Scientist: The target is a PepSY domain-containing protein from Xanthomonadaceae: MKSLCAGAALGLAVAAAPAAADPSNKWRIEISSDADSAGTIVFELLPVGGEPIAVAVQVPDETDENDVADLIRDTMEAQLAGRYSVEVDDGEDVLVKKLDGAADFDLRVRESTVADLGINLDRE

The starting binder is a nanobody, numbered sequentially along its chain: QVQLQESGGGLVQAGGSLRLSCAASGSISSIHIMGWYRQAPGKEREFVAAIFSNGMILYADSVKGRFTISRDNAKNTVYLQMNSLKPEDTAVYYCAVRLYGLSGIYYWGQGTQVTVSS

A model of the two together, with the target as the first chain:
């Protein structure tokens, strides 16, 4: 009967920011399909020793993969200006690199509501 | 090759308002992003707001509903209307612009001090 209290362990994660799991000085975001719906992609960048940075990217319906990459680049670069550079590479890839003085970082897709959008993250 | 001049900072009581201006000059034919950033003592510079050439606008969550970014394209000037100011808004505010095609390269103003007293 006491095993039901194991569900309370869910509350333990509320107080602390997650530690960077797989930090790198460079990450690649690969977009492999068009957006089939409007929606939001939320990326989370976690610098080593720092607080998570959420980047919410608003994507219109029927946005092609190159335009999705442009939206990610523009949104993310504006929020990270001075610490990270964000570039489109090959039209549909987004390359995030730390600048001098910035920390290595982990990057993940926290959530996405854009239907059928292919997103893959590679550390480099 | 781009010069930025901020103005409009100052001392204001909590609940008050200020309007910051940033005029861009020089080689400005392809400005893609104009934005505001701020740095409080002992903290890293943080994003406040940006306006893009296509009309898209972004705000940091901490300022949504209180701050408004706008621009005057004829004057190449970006504005930040700051309402309902709080002591936590105290910082040096920097204007920045990014030219199209020059990813990762921002031109920064010298900054203008905003101090919000309780």
């Amino acid at each position: 009967m006491k095993s039901l209290c194991a569900g309370a362990a869910l509350g333990l994660a509320v107080a602390a920011a997650p530690a960077a799991a797989d930090p790198s000085n460079k990450w690649r975001i690969e977009i492999s399909s068009d957006a089939d719906s409007a929606g939001t992609i939320v990326f989370e960048l976690l610098p080593v020793g720092g607080e998570p940075i959420a980047v919410a990217v608003q994507v219109p319906d029927e946005t092609d993969e190159n335009d999705v990459a442009d939206l990610i680049r523009d949104t993310m670069e504006a929020q990270l200006a001075g610490r990270y550079s964000v570039e489109v590479d090959d039209g549909e890839d987004v390359l995030v690199k730390k600048l001098d003085g910035a920390a290595d970082f982990d990057l993940r897709v926290r959530e996405s509501t854009v239907a059928d959008l292919g997103i893959n993250l590679d550390r480099e | 090759q781009v010069q930025l001049q901020e103005s409009g900072g100052g001392l204001v009581q909590a609940g008050g308002s200020l309007r910051l201006s940033c005029a861009a000059s020089g080689s400005i034919s392809s400005i893609h992003i104009m934005g505001w950033y701020r740095q409080a003592p002992g903290k890293e510079r943080e994003f406040v707001a940006a306006i893009f050439s296509n009309g898209m606008i972004l705000y940091a969550d901490s300022v949504k509903g209180r701050f408004t970014i706008s621009r005057d394209n004829a004057k190449n000037t970006v504005y930040l209307q700051m309402n309902s100011l709080k002591p936590e808004d105290t910082a040096v505010y920097y204007c920045a612009v990014r030219l199209y095609g020059l990813s990762g390269i921002y031109y920064w103003g010298q900054g203008t001090q905003v101090t919000v007293s309780s």

Where does it sit?

Colleague: On the target's helical stretch from L71 to Q79, the loop at A81 to R83, and the strand from Y84 to E87. All three CDRs take part, and the binder's framework covers target A78, Q79 and A81, with binder E44 salt-bridging target R83. Every structure and outcome here is computed, and none is measured.

Scientist: Binder R98, in CDR3, packs against target E77 and forms a salt bridge with it. Does R98→N strengthen predicted binding?

Colleague: Yes, and this becomes the current lead. N98 only grazes E77, but binder I33 now packs against target E77 and A78, and binder Y106 gains a hydrogen bond to E77. The shorter side chain probably lets its neighbours close in.

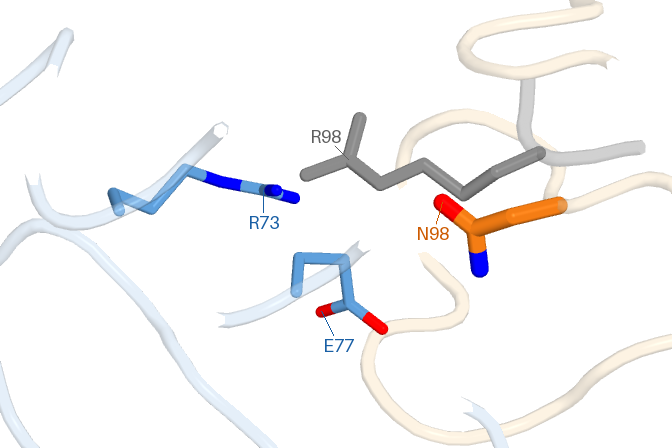
R98→N near target R73 and E77, with the old side chain gray, the new one orange and target residues blue. The close-ups each come from a single predicted structure, whose polar contacts are dashed; the text counts only contacts that most of the models share.

Scientist: Binder I33 rests on target E77 and A78, CDR2's F52 on D74 and L58 on T75, while CDR3's G104 hydrogen-bonds E77 through its backbone. Would I33→R + F52→Y + L58→V + G104→S be predicted to bind better or worse?

Colleague: Far worse, with no reliable placement on the target. Several helix contacts are altered together, so no single change can be blamed.

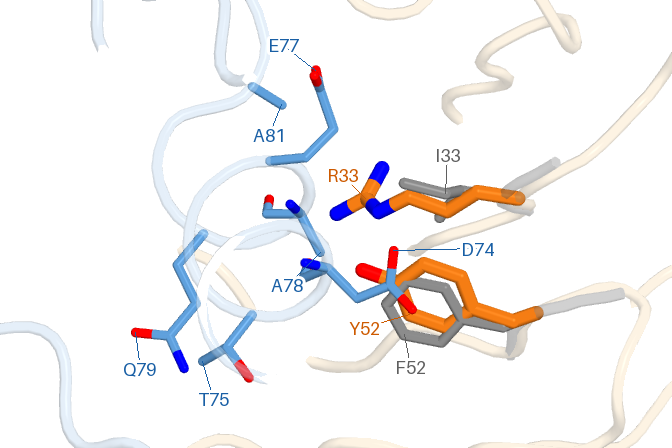
F52→Y and I33→R laid onto the earlier pose, near target D74, E77 and A78.

Scientist: In CDR3, S103 hydrogen-bonds target E77 and the V86 backbone and packs against E87. Y106 hydrogen-bonds E77 and packs against it and A81. Claim: S103→L + Y106→A improves predicted binding. Agree?

Colleague: Disagree; it is predicted to bind far worse, and its position is uncertain. Both side chains lose their hydrogen-bonding groups, and alanine probably leaves a gap where the ring sat.

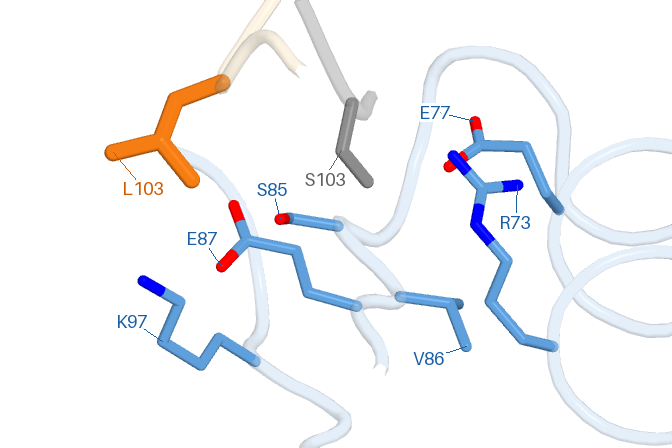
S103→L laid onto the earlier pose, near target E77, V86 and E87.

Scientist: H32, in CDR1, hydrogen-bonds target D74. Is H32→Y expected to bind worse than the current lead?

Colleague: Yes, much worse, with no dependable pose. Tyrosine can also donate a hydrogen bond, so the contacts don't explain why it fares poorly in this sequence.

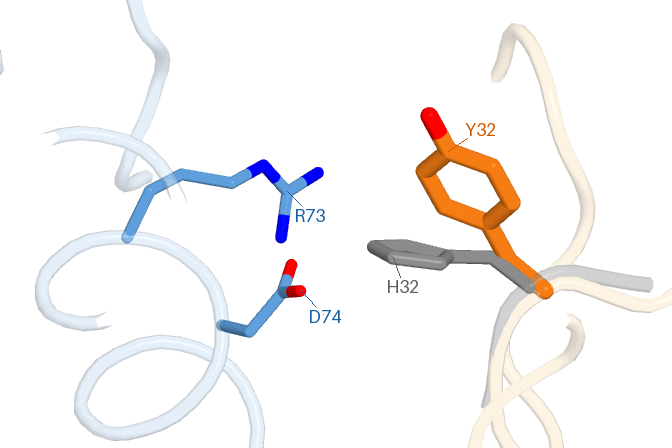
H32→Y laid onto the earlier pose, beside target R73 and D74.

Scientist: Binder I33 packs against target E77 and A78, and N98 grazes E77. Quick check on I33→L + N98→R: predicted gain, loss or wash?

Colleague: A large predicted loss, and the binder shifts. R98 forms salt bridges with target D74 and E77 but sits near the like-charged R73, while L33 hardly reaches A78. Binder E44 loses its bridge to R83, and S103 and Y106 each lose a hydrogen bond to E77. The new charge pairs apparently cannot repay the disturbed fit.

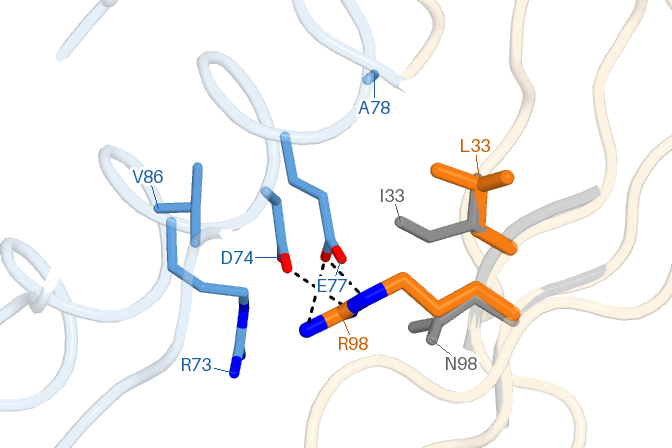
N98→R and I33→L near target R73, D74, E77 and A78, with the old binder laid onto the new pose.

Scientist: Binder N98 skims target E77, while S103, G104 and Y106 all hydrogen-bond it. Is N98→D + S103→V + G104→L + Y106→F favourable in the predictions?

Colleague: No, it is predicted to be strongly unfavourable, and no convincing complex emerges. Removing hydroxyls, adding bulk and placing an acid beside E77 could each contribute.

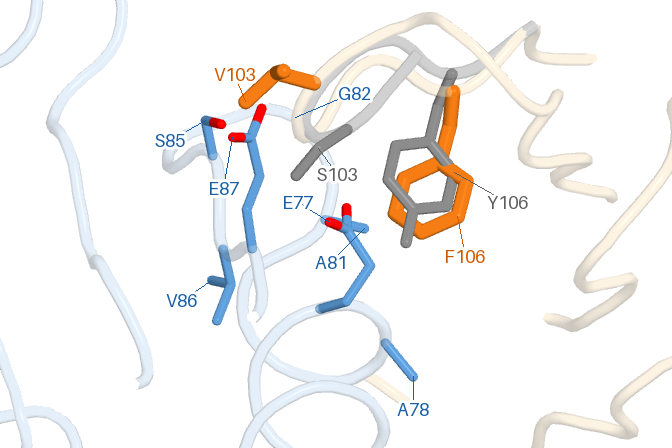
Y106→F and S103→V laid onto the earlier pose, near target E77, A81 and E87.

Scientist: Binder G104 holds target E77 with a backbone hydrogen bond. Does G104→I alone strengthen modelled binding?

Colleague: No, predicted binding gets far weaker and the pose is unreliable. Glycine probably lets the loop approach closely, in a shape that branched isoleucine cannot easily adopt.

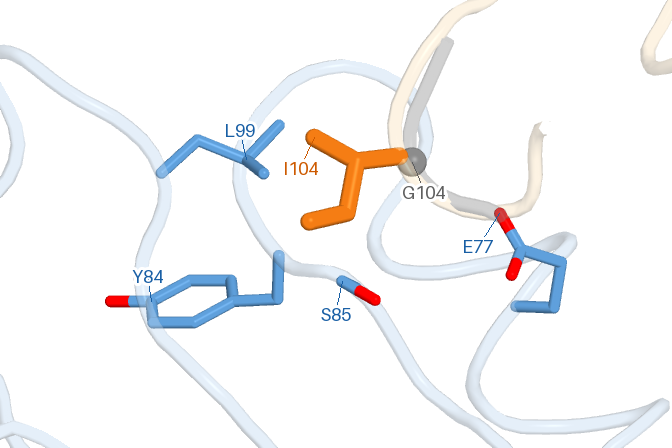
G104→I laid onto the earlier pose, near target E77, Y84 and S85.

Scientist: Binder F52 packs against target D74, and S103 bonds to E77 and V86 while touching E87. Would F52→V + S103→P be expected to bind better or worse?

Colleague: Better in the predictions, so both changes enter the current lead. V52 still meets D74 and P103 still meets E87. The serine's hydrogen bonds go, as does one from binder Y106 to E77, but binder H32 now packs against R73 and N98 against E77. Proline may stiffen the loop and valine may allow closer seating, though their effects can't be separated.

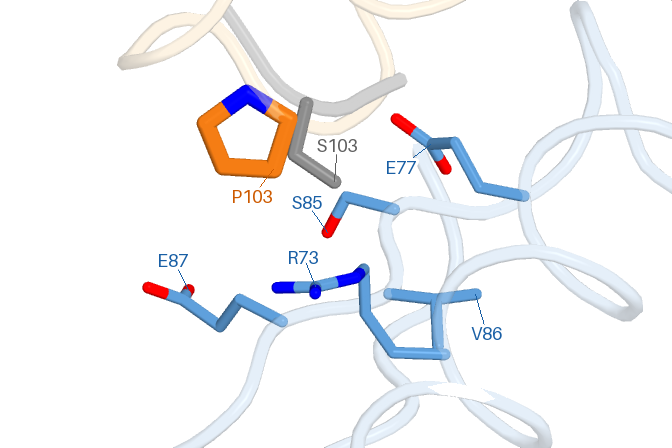
S103→P beside target E77, V86 and E87.

Scientist: In CDR1, H32 touches target R73 and hydrogen-bonds D74, and I33 lies against E77 and A78. Claim: H32→W + I33→Y is a better predicted binder. Agree?

Colleague: Disagree; it is predicted to be far worse, without a trustworthy pose. Larger rings side by side may crowd the helix, but either change could be responsible.

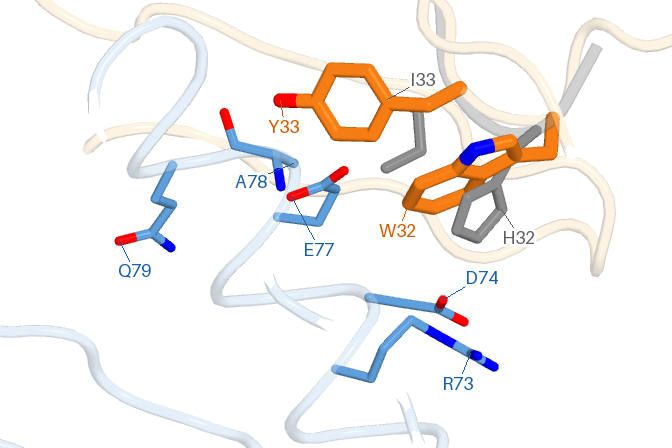
H32→W and I33→Y laid onto the earlier pose, near target R73, D74, E77 and A78.

Scientist: Binder G104 still offers its backbone to target E77. Is G104→R worse for predicted binding?

Colleague: Yes, it is predicted to be worse. R104 forms a salt bridge with E77, but the backbone bond goes, along with binder N98's packing on E77 and P103's on E87. The flexible, charged side chain seems to be accommodated at the cost of the loop's close fit.

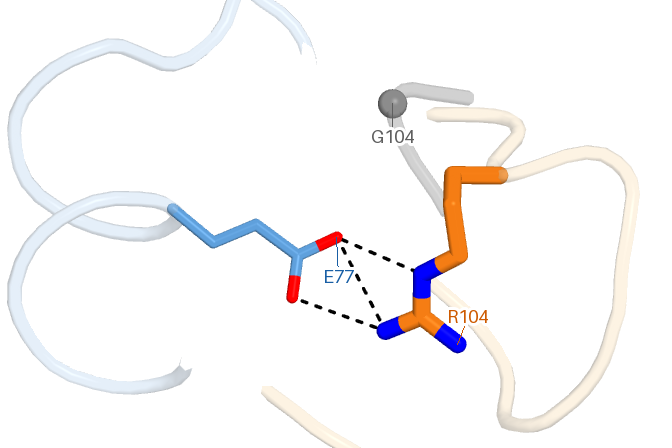
G104→R beside target E77, with the old binder laid onto the new pose.

Scientist: Binder I33 sits against target E77 and A78. I33→Y by itself: predicted gain, loss or wash?

Colleague: A large predicted loss, with no credible placement. So this change needs no help from W32 to spoil the modelled complex. The spot against the helix probably suits isoleucine's particular shape.

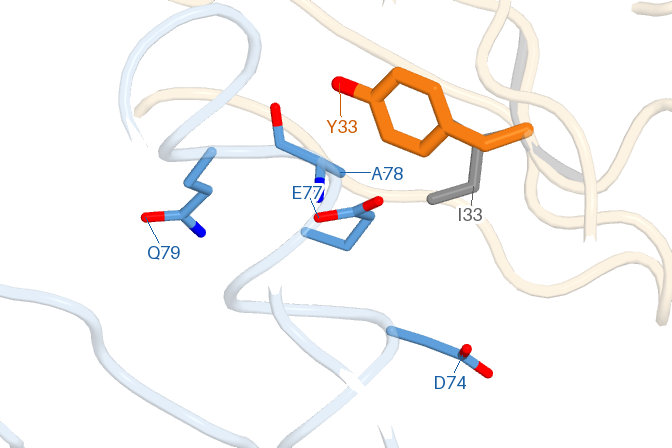
I33→Y laid onto the earlier pose, near target E77 and A78.

Scientist: Binder P103 packs against target E87, next to G104's backbone bond with E77. Is P103→G + G104→S predicted to be favourable?

Colleague: No, the prediction is unfavourable. S104 hydrogen-bonds target E77, S85 and the V86 backbone, and binder Y106 regains a bond to E77. However, G103 leaves E87 and only brushes R73, and binder N98 stops packing on E77. Lost packing and a floppier loop may outweigh the added bonds.

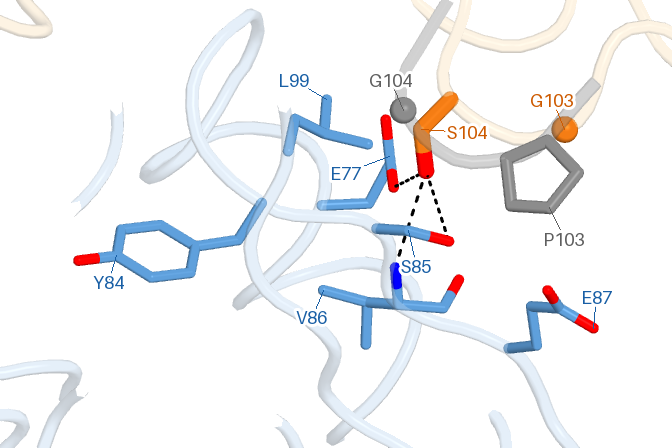
G104→S and P103→G near target E77, S85, V86 and E87.

Scientist: Starting again from G104 and its backbone bond to target E77, does G104→Y strengthen predicted binding?

Colleague: No, it is computed to be far weaker, and the placement is doubtful. As with isoleucine, a bulky, uncharged side chain probably keeps the loop from approaching the target.

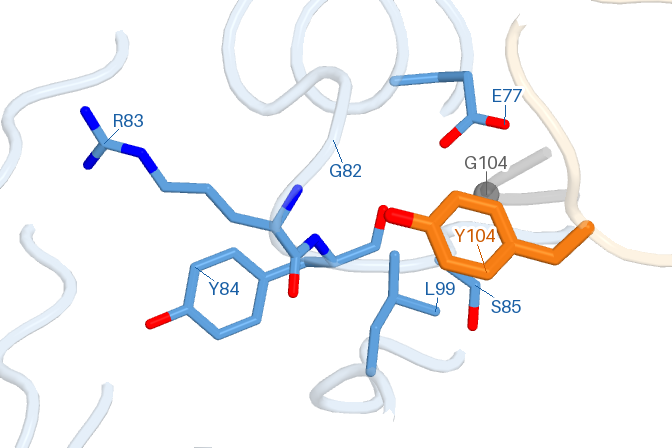
G104→Y laid onto the earlier pose, near target E77, Y84 and S85.

Scientist: Binder P103 touches target E87, while Y106 hydrogen-bonds the E77 backbone and covers E77 and A81. Would P103→R + Y106→I be predicted to bind better or worse?

Colleague: Worse, by the prediction. R103 keeps the packing on E87 and adds a salt bridge, but I106 touches only A81, and binder G104 loses its bond to E77. The looser hold on E77 probably costs more than the bridge earns.

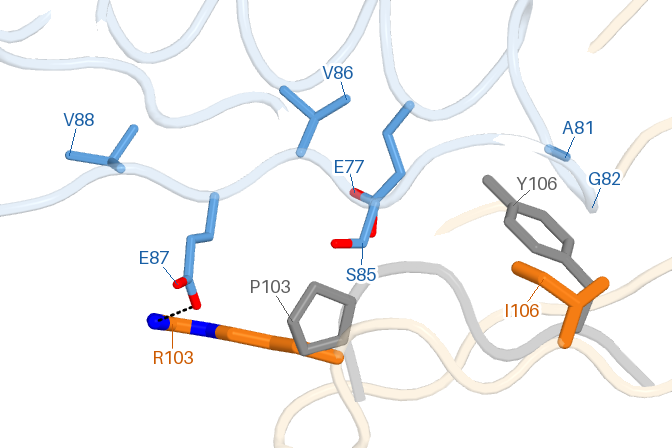
Y106→I and P103→R near target E77, A81 and E87.

Scientist: Binder N98, G104 and Y106 surround target E77, and P103 meets E87. Claim: N98→T + P103→E + G104→R + Y106→K improves predicted binding. Agree?

Colleague: Disagree; predicted binding is far worse, and no clear pose is found. E103 could repel E87, and both the glycine and the aromatic ring are gone, but the causes are entangled.

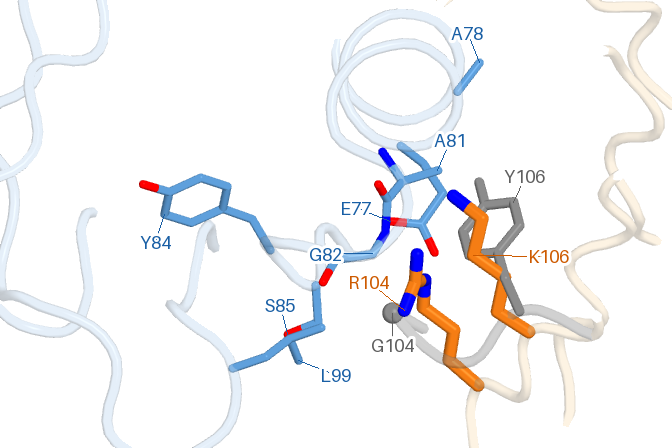
G104→R and Y106→K laid onto the earlier pose, near target E77, A81 and Y84.

Scientist: Binder H32 contacts target R73 and D74, CDR2's M56 packs against D74, CDR3's L102 grazes E77, and Y106 spans E77 and A81. Is H32→Y + M56→L + L102→R + Y106→W expected to bind worse than the current lead?

Colleague: No, it is predicted to bind better, and all these changes are kept. Y32 packs against and hydrogen-bonds both R73 and D74. W106 hydrogen-bonds E77 and extends its packing to A78, and binder N54 gains a bond to D74. L56 and R102 make only glancing contact. The larger rings plausibly cover the helix better, though no change is isolated. H32→Y fared badly alone in an earlier lead, so its effect seems to depend on its neighbours.

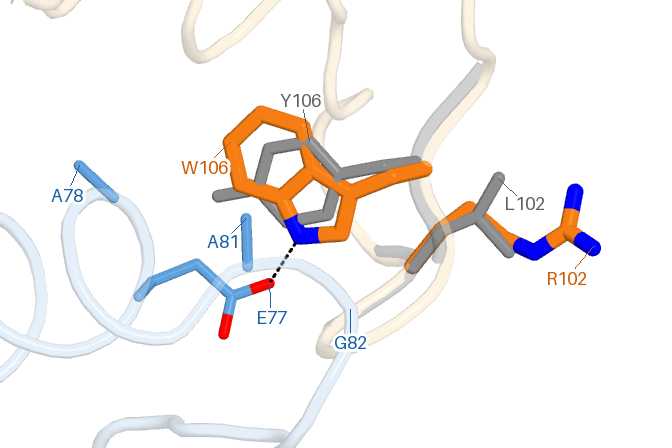
Y106→W and L102→R near target E77, A78 and A81.

Scientist: Which design is best overall?

Colleague: That mutant, which carries H32→Y + F52→V + M56→L + R98→N + L102→R + S103→P + Y106→W. It is predicted to bind far better than the start, with a confidently modelled interface: QVQLQESGGGLVQAGGSLRLSCAASGSISSIYIMGWYRQAPGKEREFVAAIVSNGLILYADSVKGRFTISRDNAKNTVYLQMNSLKPEDTAVYYCAVNLYGRPGIWYWGQGTQVTVSS

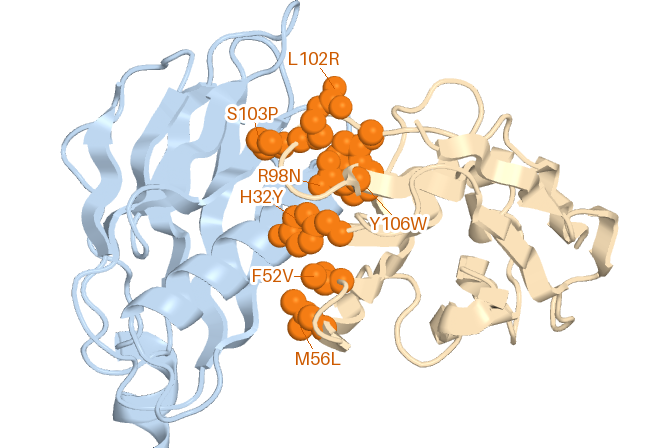
The whole final complex, with the target pale blue, the binder pale orange and side chains that differ from the start as orange spheres.

Scientist: So what does this target want from a binder?

Colleague: The predictions favour close packing and neutral hydrogen-bond donors around target D74 and E77. On the binder, that means isoleucine at 33, asparagine at 98, glycine at 104 and a hydrogen-bonding aromatic at 106. Tyrosine at 32 suits target R73 and D74 in the final context, supported by V52 and N54 at D74, while P103 rests on E87. Binder L58 on target T75, the framework's Y37, F47 and W108 over A78 to A81, and the E44 bridge to R83 all persist, though the framework itself is untested.

The predictions disfavour bulk at 104, reshaping 33 and removing the ring at 106. They also caution against adding arginine just because the site is acidic: mutants gaining salt bridges at 98, 103 or 104 all lose neighbouring contacts and are predicted to bind worse.